The target, a YbjN domain-containing protein: MLSEDLVKKVKDILDGMNVRYEEGKVKDATFLISLWRTDKWDELEIDIVISPGNLVVLFSTLPVSSEGRENWLLNKNWDYNFAHFATDISGNVIVVSNIRGEDVSEELMRLSLASIIRAADDLKEAIEEESGNTIR

The starting design, a 69-residue minibinder: SILKELIKKVKNFQDLLQLIARLITANRSNPRAFRMMFGDDDDDDDDDEELLEKVIDEVWDSFERRQQQ

The site is a face of β-strands and their neighboring loops. Target Val26, Phe31, Ile33, Val49 and Phe59 form a hydrophobic floor, bordered by target Glu22, Glu45, Asp47 and Asp88, with target Lys27 and Ile89 in loops. Binder helix 2 lies across this floor, helix 4 meets the edge around target Lys27, and helix 1 reaches target Ile89. All structures and binding effects here are computed rather than measured, so they may be mistaken.

Each variant makes replacements in the template, meaning the best binder so far, initially the starting design.

Variant 1 is p.Leu6Met + p.Ile24Glu + p.Thr25Ser. Leu6 in helix 1 grazes target Ile89, while in helix 2, Ile24 rests on target Phe31 and Ile33 and Thr25 hydrogen-bonds to target Glu45. The calculation strongly disfavors it. No reliable binding mode emerges, plausibly because Glu24 brings a charge onto a hydrophobic patch with acidic neighbors.

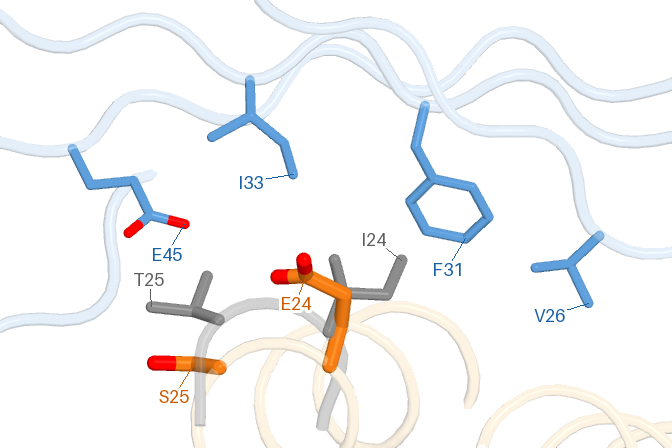
Replacements p.Ile24Glu + p.Thr25Ser, with old side chains gray and new ones orange, beside target Phe31, Ile33 and Glu45 in blue. Here and below, any dashes link polar atoms that lie close in one sampled model; some don't hold up in repeat predictions, and the text doesn't count them.

Variant 2 is p.Gln18Thr + p.Ile20Met + p.Trp60Asp. Gln18 in helix 2 hydrogen-bonds to target Thr61 and Asp88 and lies against Phe59 and Ile94. Binder Ile20 covers target Val26 and Phe31, and Trp60 in helix 4 covers target Val26, Lys27 and Ala29. Predicted affinity is far lower, and the binder's placement becomes uncertain. Trading a broad aromatic ring for a small acid is one likely cause.

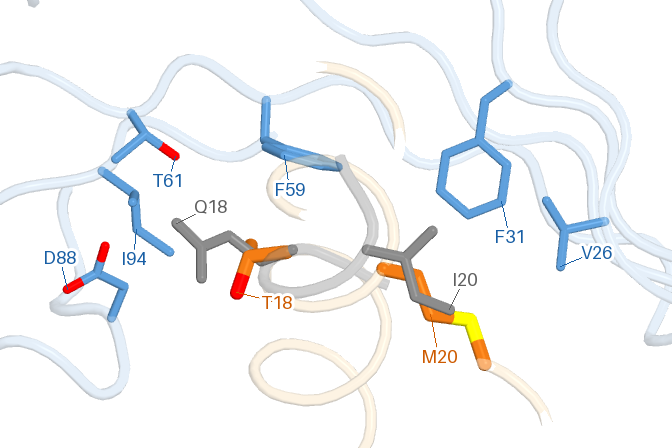
Replacements p.Gln18Thr + p.Ile20Met near target Val26, Phe31, Thr61 and Asp88.

Variant 3, p.Lys9Gly + p.Asp57Ala + p.Asp61Asn, alters a helix 1 contact with target Ile89 and the helix 4 salt bridges to target Lys27. It is inferior by the score. Gly9 hardly reaches the target and Ala57 makes no lasting contact, although Asn61 hydrogen-bonds to target Lys27 and binder Glu64 picks up a salt bridge there. These substitutes may not repay the losses, and glycine may also loosen its helix.

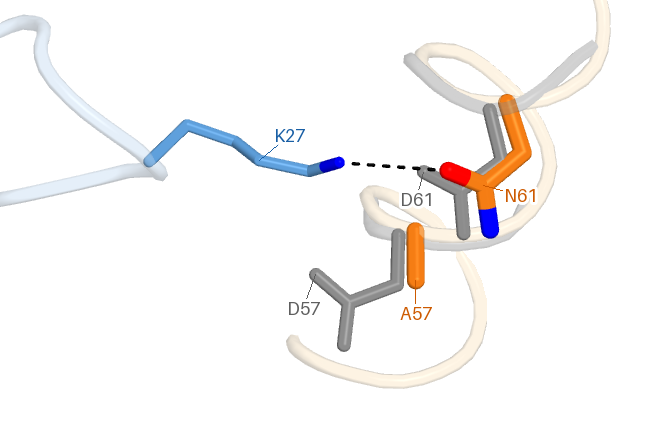
Replacements p.Asp57Ala + p.Asp61Asn beside target Lys27.

Variant 4 is p.Lys9Arg + p.Arg22Ile + p.Arg28Ser. Lys9 touches target Ile89, and in helix 2, Arg22 leans on target Thr61 while Arg28 forms a salt bridge with target Glu22. The result is far inferior by the score, with no dependable docking. Removing both arginines probably weakens the match to the acidic border.

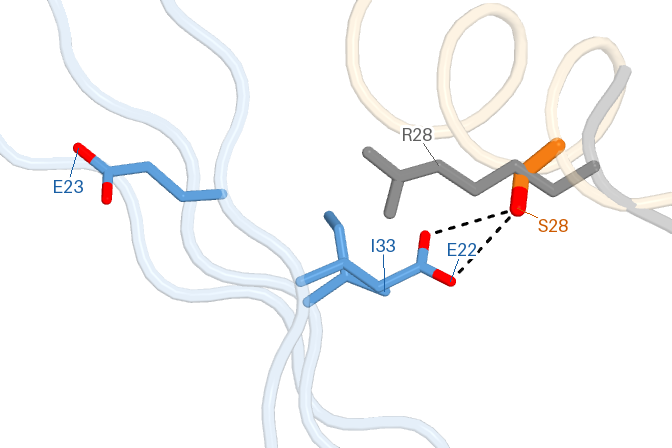
Replacement p.Arg28Ser near target Glu22, Glu23 and Ile33.

Variant 5, p.Lys9His + p.Gln18Asn + p.Ile24Leu, changes the residues facing target Ile89, the Thr61/Asp88 pair and the Phe31/Ile33 patch, respectively. Predicted affinity is about the same, so the template stays. His9 and Leu24 keep the old contacts, while the shorter Asn18 retains only target Phe59 and Thr61. The full reach of Gln18 seems dispensable.

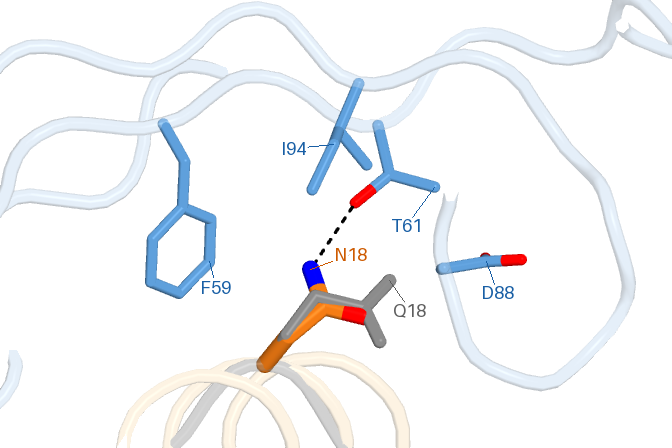
Replacement p.Gln18Asn among target Phe59, Thr61, Asp88 and Ile94.

Variant 6 is p.Leu16Val + p.Ile20Val + p.Ile24Met, all in helix 2. Leu16 has no persistent target partner, Ile20 sits on target Val26 and Phe31, and Ile24 on target Phe31 and Ile33. The calculation favors this variant, which becomes the template. Val16 stays off the target, Val20 keeps the same partners, and Met24 adds target Val26. Flexible methionine may fit the patch better, though its contribution is not isolated.

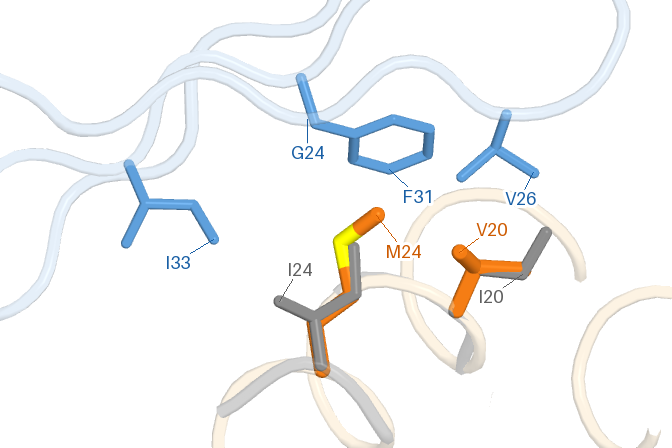
Replacements p.Ile20Val + p.Ile24Met over target Gly24, Val26, Phe31 and Ile33.

Variant 7 is p.Val20Ile + p.Glu53Gln + p.Asp57Glu. Val20 contacts target Val26 and Phe31; in helix 4, Glu53 has no regular partner and Asp57 pairs with target Lys27. Predicted affinity is higher, and these replacements are carried forward with Val16 and Met24. The restored Ile20 covers the same residues, Gln53 hydrogen-bonds to the backbone of target Lys25, and binder Trp60 gains target Pro52. Glu57 only brushes target Val26 and Lys27, so the new bond and fuller packing may outweigh the lost salt bridge.

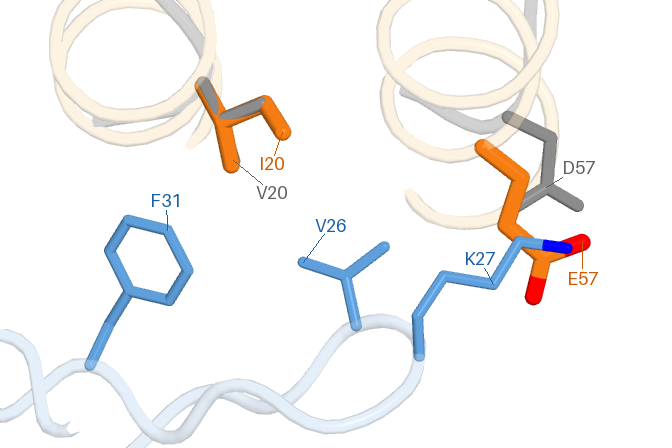
Replacements p.Val20Ile + p.Asp57Glu beside target Val26, Lys27 and Phe31.

Variant 8 is p.Gln14Asn + p.Gln18Val + p.Ser29Lys. Along helix 2, Gln14 hydrogen-bonds to target Asn98, Gln18 to target Thr61 and Asp88, and Ser29 has no settled contact. The score is essentially level with the template, which is kept. Those hydrogen bonds disappear, but Val18 still meets target Phe59 and Ile94, and Lys29 forms a salt bridge with target Glu43, perhaps compensating.

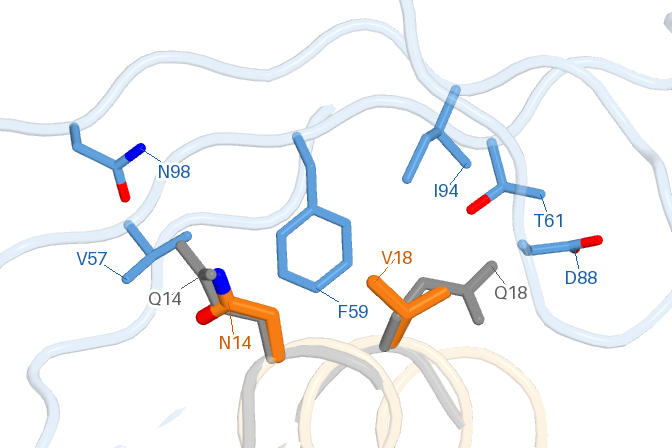
Replacements p.Gln14Asn + p.Gln18Val near target Phe59, Thr61, Asp88, Ile94 and Asn98.

Variant 9 is p.Gln14Leu + p.Ala21Lys + p.Glu57Met. Gln14 bonds to target Asn98, Ala21 in helix 2 nestles against target Phe31, Asp47 and Phe59, and binder Glu57 skims the edge. Predicted affinity is much lower. Yet Leu14 finds target Ile94 and Val96, and Lys21 adds target Ile33 and a salt bridge to target Glu45. Binder Gln18 loses target Thr61 and Ile94, suggesting that making room for lysine disturbs the seating of the helix.

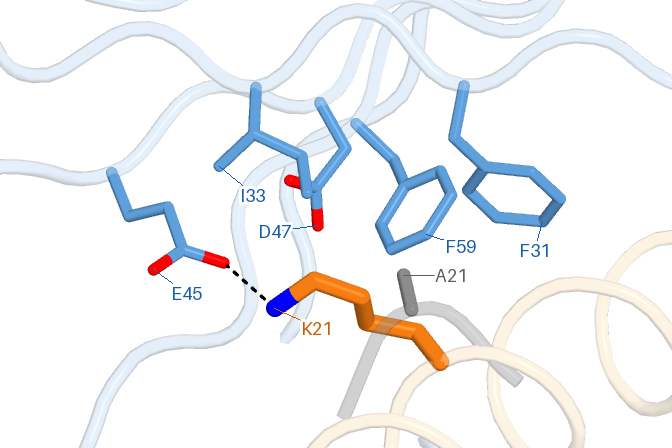
Replacement p.Ala21Lys among target Phe31, Ile33, Glu45, Asp47 and Phe59.

Variant 10 is p.Leu17Phe + p.Ile20Phe + p.Arg28Phe. Leu17 in helix 2 lies on target Phe31 and Val49, Ile20 on target Val26 and Phe31, and Arg28 against target Glu22. It is heavily disfavored by the calculation. Phe17 and Phe20 keep those partners, with Phe17 adding target Ser51, but Phe28 disengages. Binder Phe13 loses target Pro52 and Trp60 loses target Val26 and Ala29, as though the new rings prop their neighbors away.

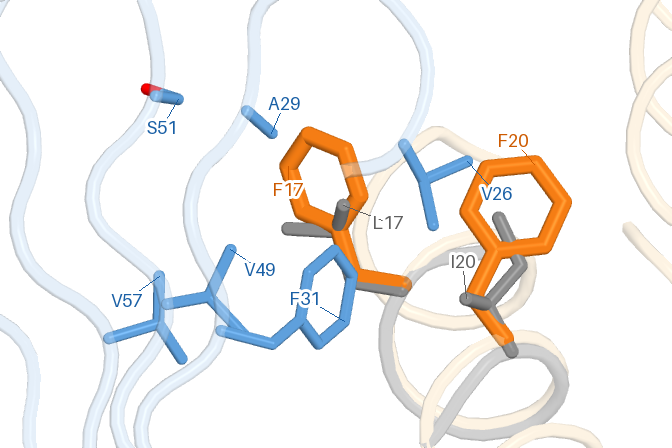
Replacements p.Leu17Phe + p.Ile20Phe over target Val26, Phe31, Val49 and Ser51.

Variant 11 is p.Leu6Met + p.Asp15Asn + p.Ile20Arg. In the template, Leu6 and Asp15 both touch target Ile89, and Ile20 covers target Val26 and Phe31. By the score it is far inferior, and no convincing complex forms. Arginine is the likeliest cause, since burying its charge on a nonpolar surface is costly.

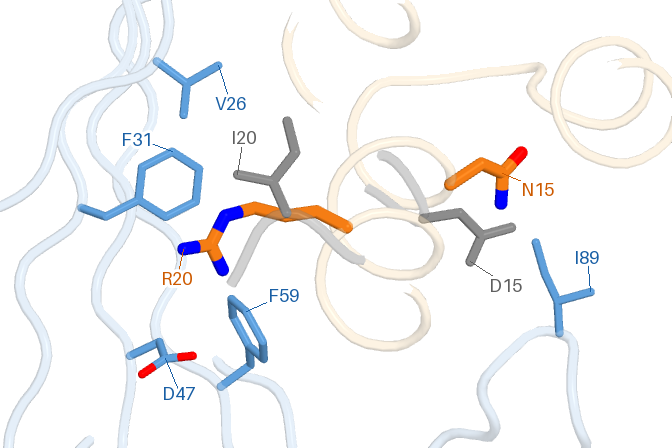
Replacements p.Asp15Asn + p.Ile20Arg near target Val26, Phe31 and Ile89.

Variant 12 is p.Ile20Tyr + p.Arg22Ala + p.Arg28Ala. Ile20 sits on the hydrophobic floor and Arg28 against target Glu22, while Arg22 in this template has a salt bridge to target Asp88 and a hydrogen bond to target Ser90. Predicted affinity drops sharply, leaving the binding geometry unresolved. Crowding by tyrosine, loss of the arginines, or both could be responsible.

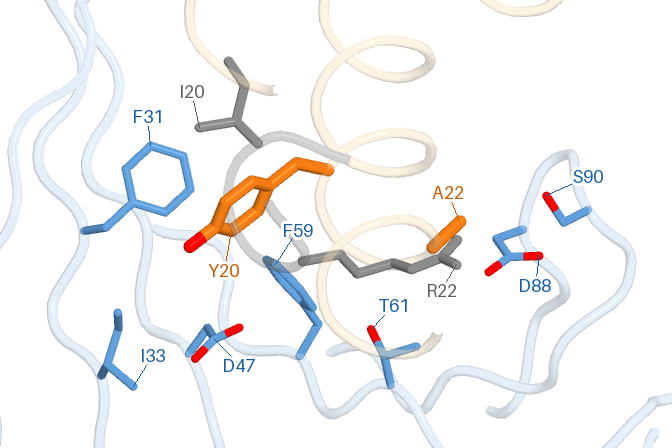
Replacements p.Ile20Tyr + p.Arg22Ala near target Phe31, Phe59, Asp88 and Ser90.

Variant 13 is p.Gln18Arg + p.Leu19Tyr + p.Glu57Asp. Gln18 bonds to target Thr61 and Asp88, its neighbor Leu19 rests on target Ile89, and Glu57 grazes target Val26 and Lys27. The calculation disfavors it by a wide margin and cannot place the binder reliably. Adjacent bulky side chains may be more than this side of helix 2 can accommodate.

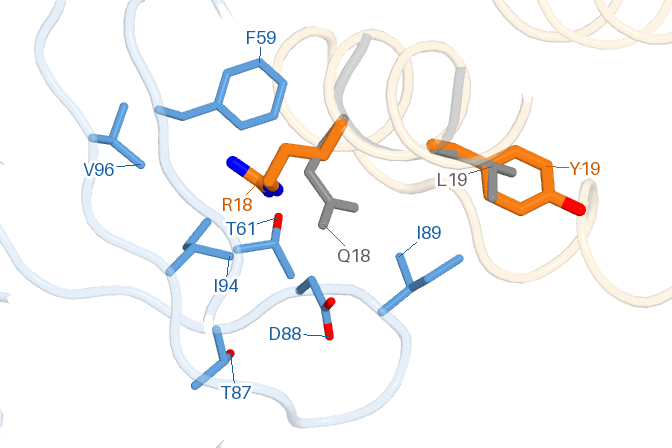
Replacements p.Gln18Arg + p.Leu19Tyr beside target Phe59, Thr61, Asp88 and Ile89.

Variant 14 is p.Leu19Ala + p.Arg22Tyr + p.Glu57Ala. Leu19 and Arg22 together hold target Asp88, Ile89 and Ser90, while binder Glu57 is peripheral. This one is much inferior by the score. Ala19 scarcely reaches target Ile89, and neither Tyr22 nor Ala57 keeps a stable contact. Releasing the target's Ile89 loop is a reasonable explanation.

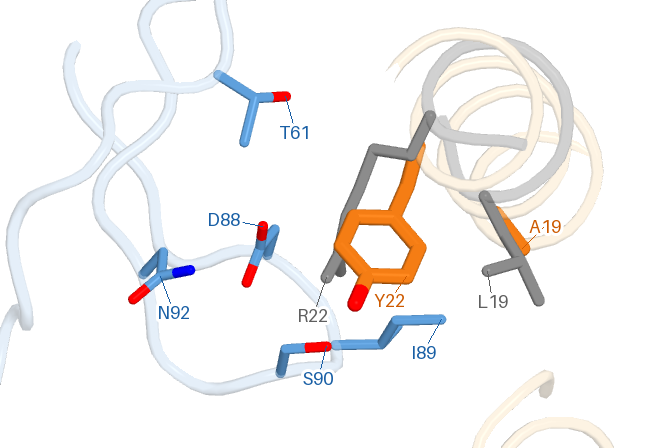
Replacements p.Leu19Ala + p.Arg22Tyr beside target Asp88, Ile89 and Ser90.

Variant 15 is p.Asp15Ser + p.Ala21Arg + p.Glu57Tyr. Asp15 touches target Ile89, Ala21 fits against target Phe31, Asp47 and Phe59, and binder Glu57 brushes the edge. Predicted affinity is far lower, with no trustworthy arrangement of the chains. As with lysine, the inference is that position 21 has little room for a long, charged side chain.

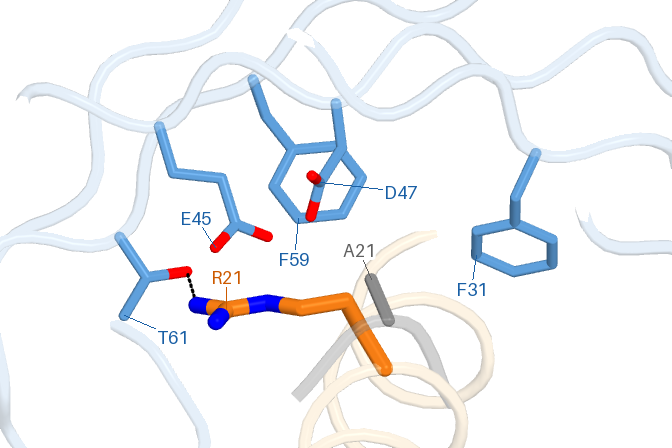
Replacement p.Ala21Arg among target Phe31, Glu45, Asp47 and Phe59.

Variant 16 is p.Asn12Thr + p.Gln14Asn + p.Gln18Val. Asn12 is a loop residue without a regular partner, and the glutamines bond to target Asn98, Thr61 and Asp88. The calculation shows no real preference, and the template stands. Thr12 stays free, Asn14 skims target Val57, and Val18 meets target Phe59 and Ile94. Since Lys29 is absent here, its salt bridge is apparently not required to tolerate losing the glutamines.

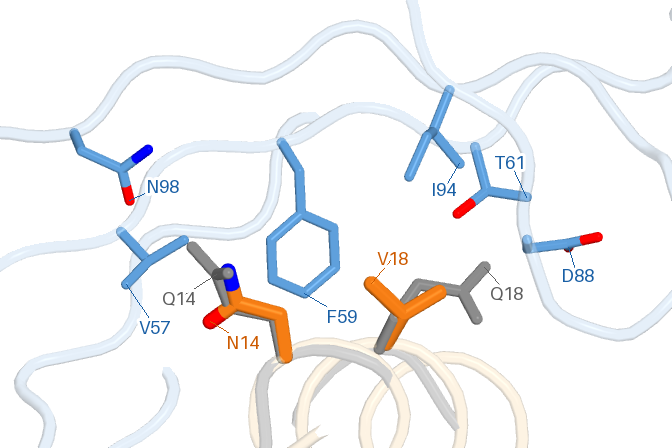
Replacements p.Gln14Asn + p.Gln18Val near target Val57, Phe59, Ile94 and Asn98.

Variant 17 is p.Asp15Glu + p.Leu17Val + p.Asp61Leu. Asp15 contacts target Ile89, Leu17 covers target Phe31 and Val49, and Asp61 pairs with target Lys27. It proves far inferior by the score. Glu15 and Val17 keep their partners, but Leu61 cannot form the salt bridge, and binder Phe13 and Trp60 both leave target Pro52. The missing charge pair and a shift around the shorter valine may each contribute.

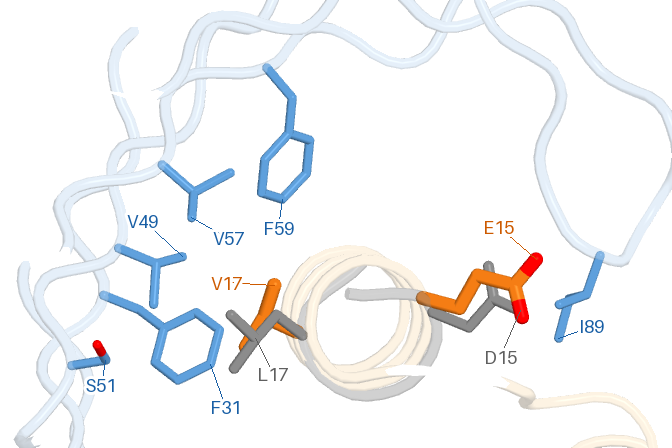
Replacements p.Asp15Glu + p.Leu17Val near target Phe31, Val49 and Ile89.

Variant 18 is p.Gln18Val + p.Arg28Lys + p.Gly39Ala. Gln18 bonds to target Thr61 and Asp88, Arg28 lies against target Glu22, and Gly39 is in a loop with no lasting target contact. Predicted affinity is roughly unchanged, and the template is retained. Val18 again meets target Phe59 and Ile94, Lys28 forms a salt bridge with target Glu22, and Ala39 stays clear. Either positive side chain seems acceptable at position 28.

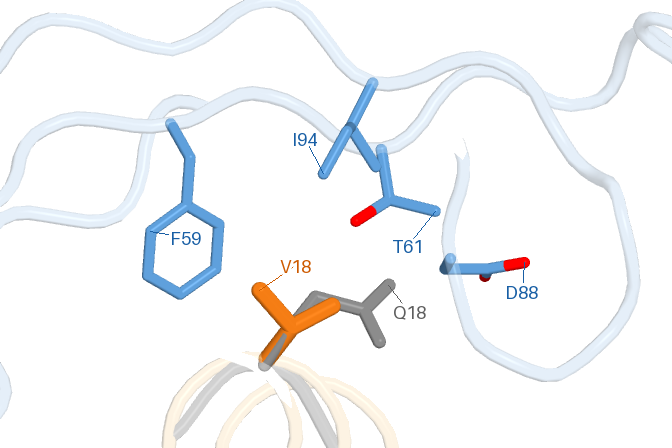
Replacement p.Gln18Val among target Phe59, Thr61, Asp88 and Ile94.

Variant 19, p.Lys9Gly + p.Gln18Arg + p.Arg28Trp, changes the residues facing target Ile89, Thr61/Asp88 and Glu22, respectively. It is strongly disfavored by the calculation. Trp28 spreads over target Glu22, Glu23, Gly24 and Ile33, but binder Arg18 lacks the old hydrogen bonds, and Leu6 and Gly9 largely let go of target Ile89. Valine gives up the same bonds without evident cost, so arginine's bulk or charge, or the accompanying replacements, are likelier causes.

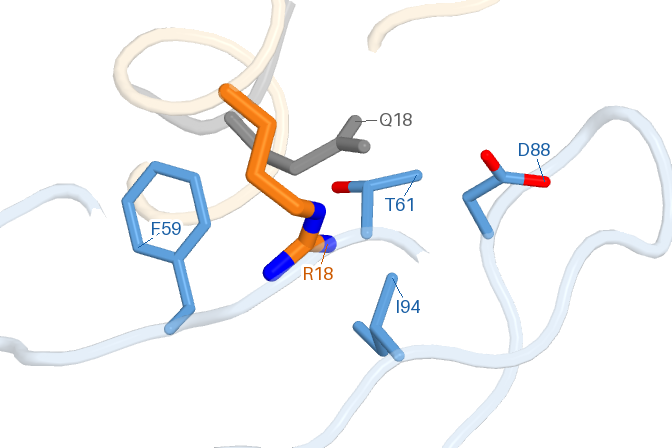
Replacement p.Gln18Arg among target Phe59, Thr61, Asp88 and Ile94.

The best design overall is variant 7, whose predicted affinity is far higher than that of the start and whose interface is modelled with confidence. Its net change is p.Leu16Val + p.Ile24Met + p.Glu53Gln + p.Asp57Glu.

Its sequence: SILKELIKKVKNFQDVLQLIARLMTANRSNPRAFRMMFGDDDDDDDDDEELLQKVIEEVWDSFERRQQQ

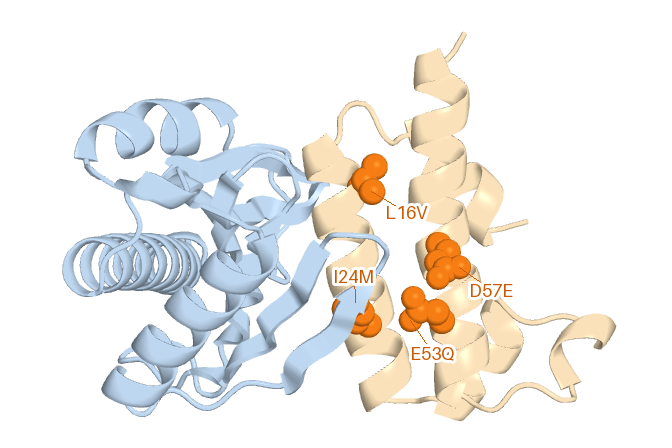
The final complex, with the target pale blue, the binder pale orange and the side chains that differ from the start as orange spheres.

Because the replacements come in groups, preferences at single positions remain inferences. The predictions favor a helix 2 that fits closely around target Phe31, with leucine at binder position 17, isoleucine or valine at 20, alanine at 21, and a hydrophobic residue such as methionine at 24. Position 18 accepts glutamine, asparagine or valine, so modest size seems to matter more there than hydrogen bonding.

Around that core, they favor Leu19 against target Ile89, Arg22 toward target Asp88, and arginine or lysine at 28 near target Glu22. On helix 4, the preferred set is Gln53 at the backbone of target Lys25, Trp60 over target Val26 and Pro52, and Asp61 paired with target Lys27. They disfavor designs with aromatic or charged residues at 20, long basic residues at 18 or 21, or an acid at 24, and designs that strip away the charge pairs at the rim. Extra contacts from a larger side chain are not expected to help if the rest of the binder must shift to make room.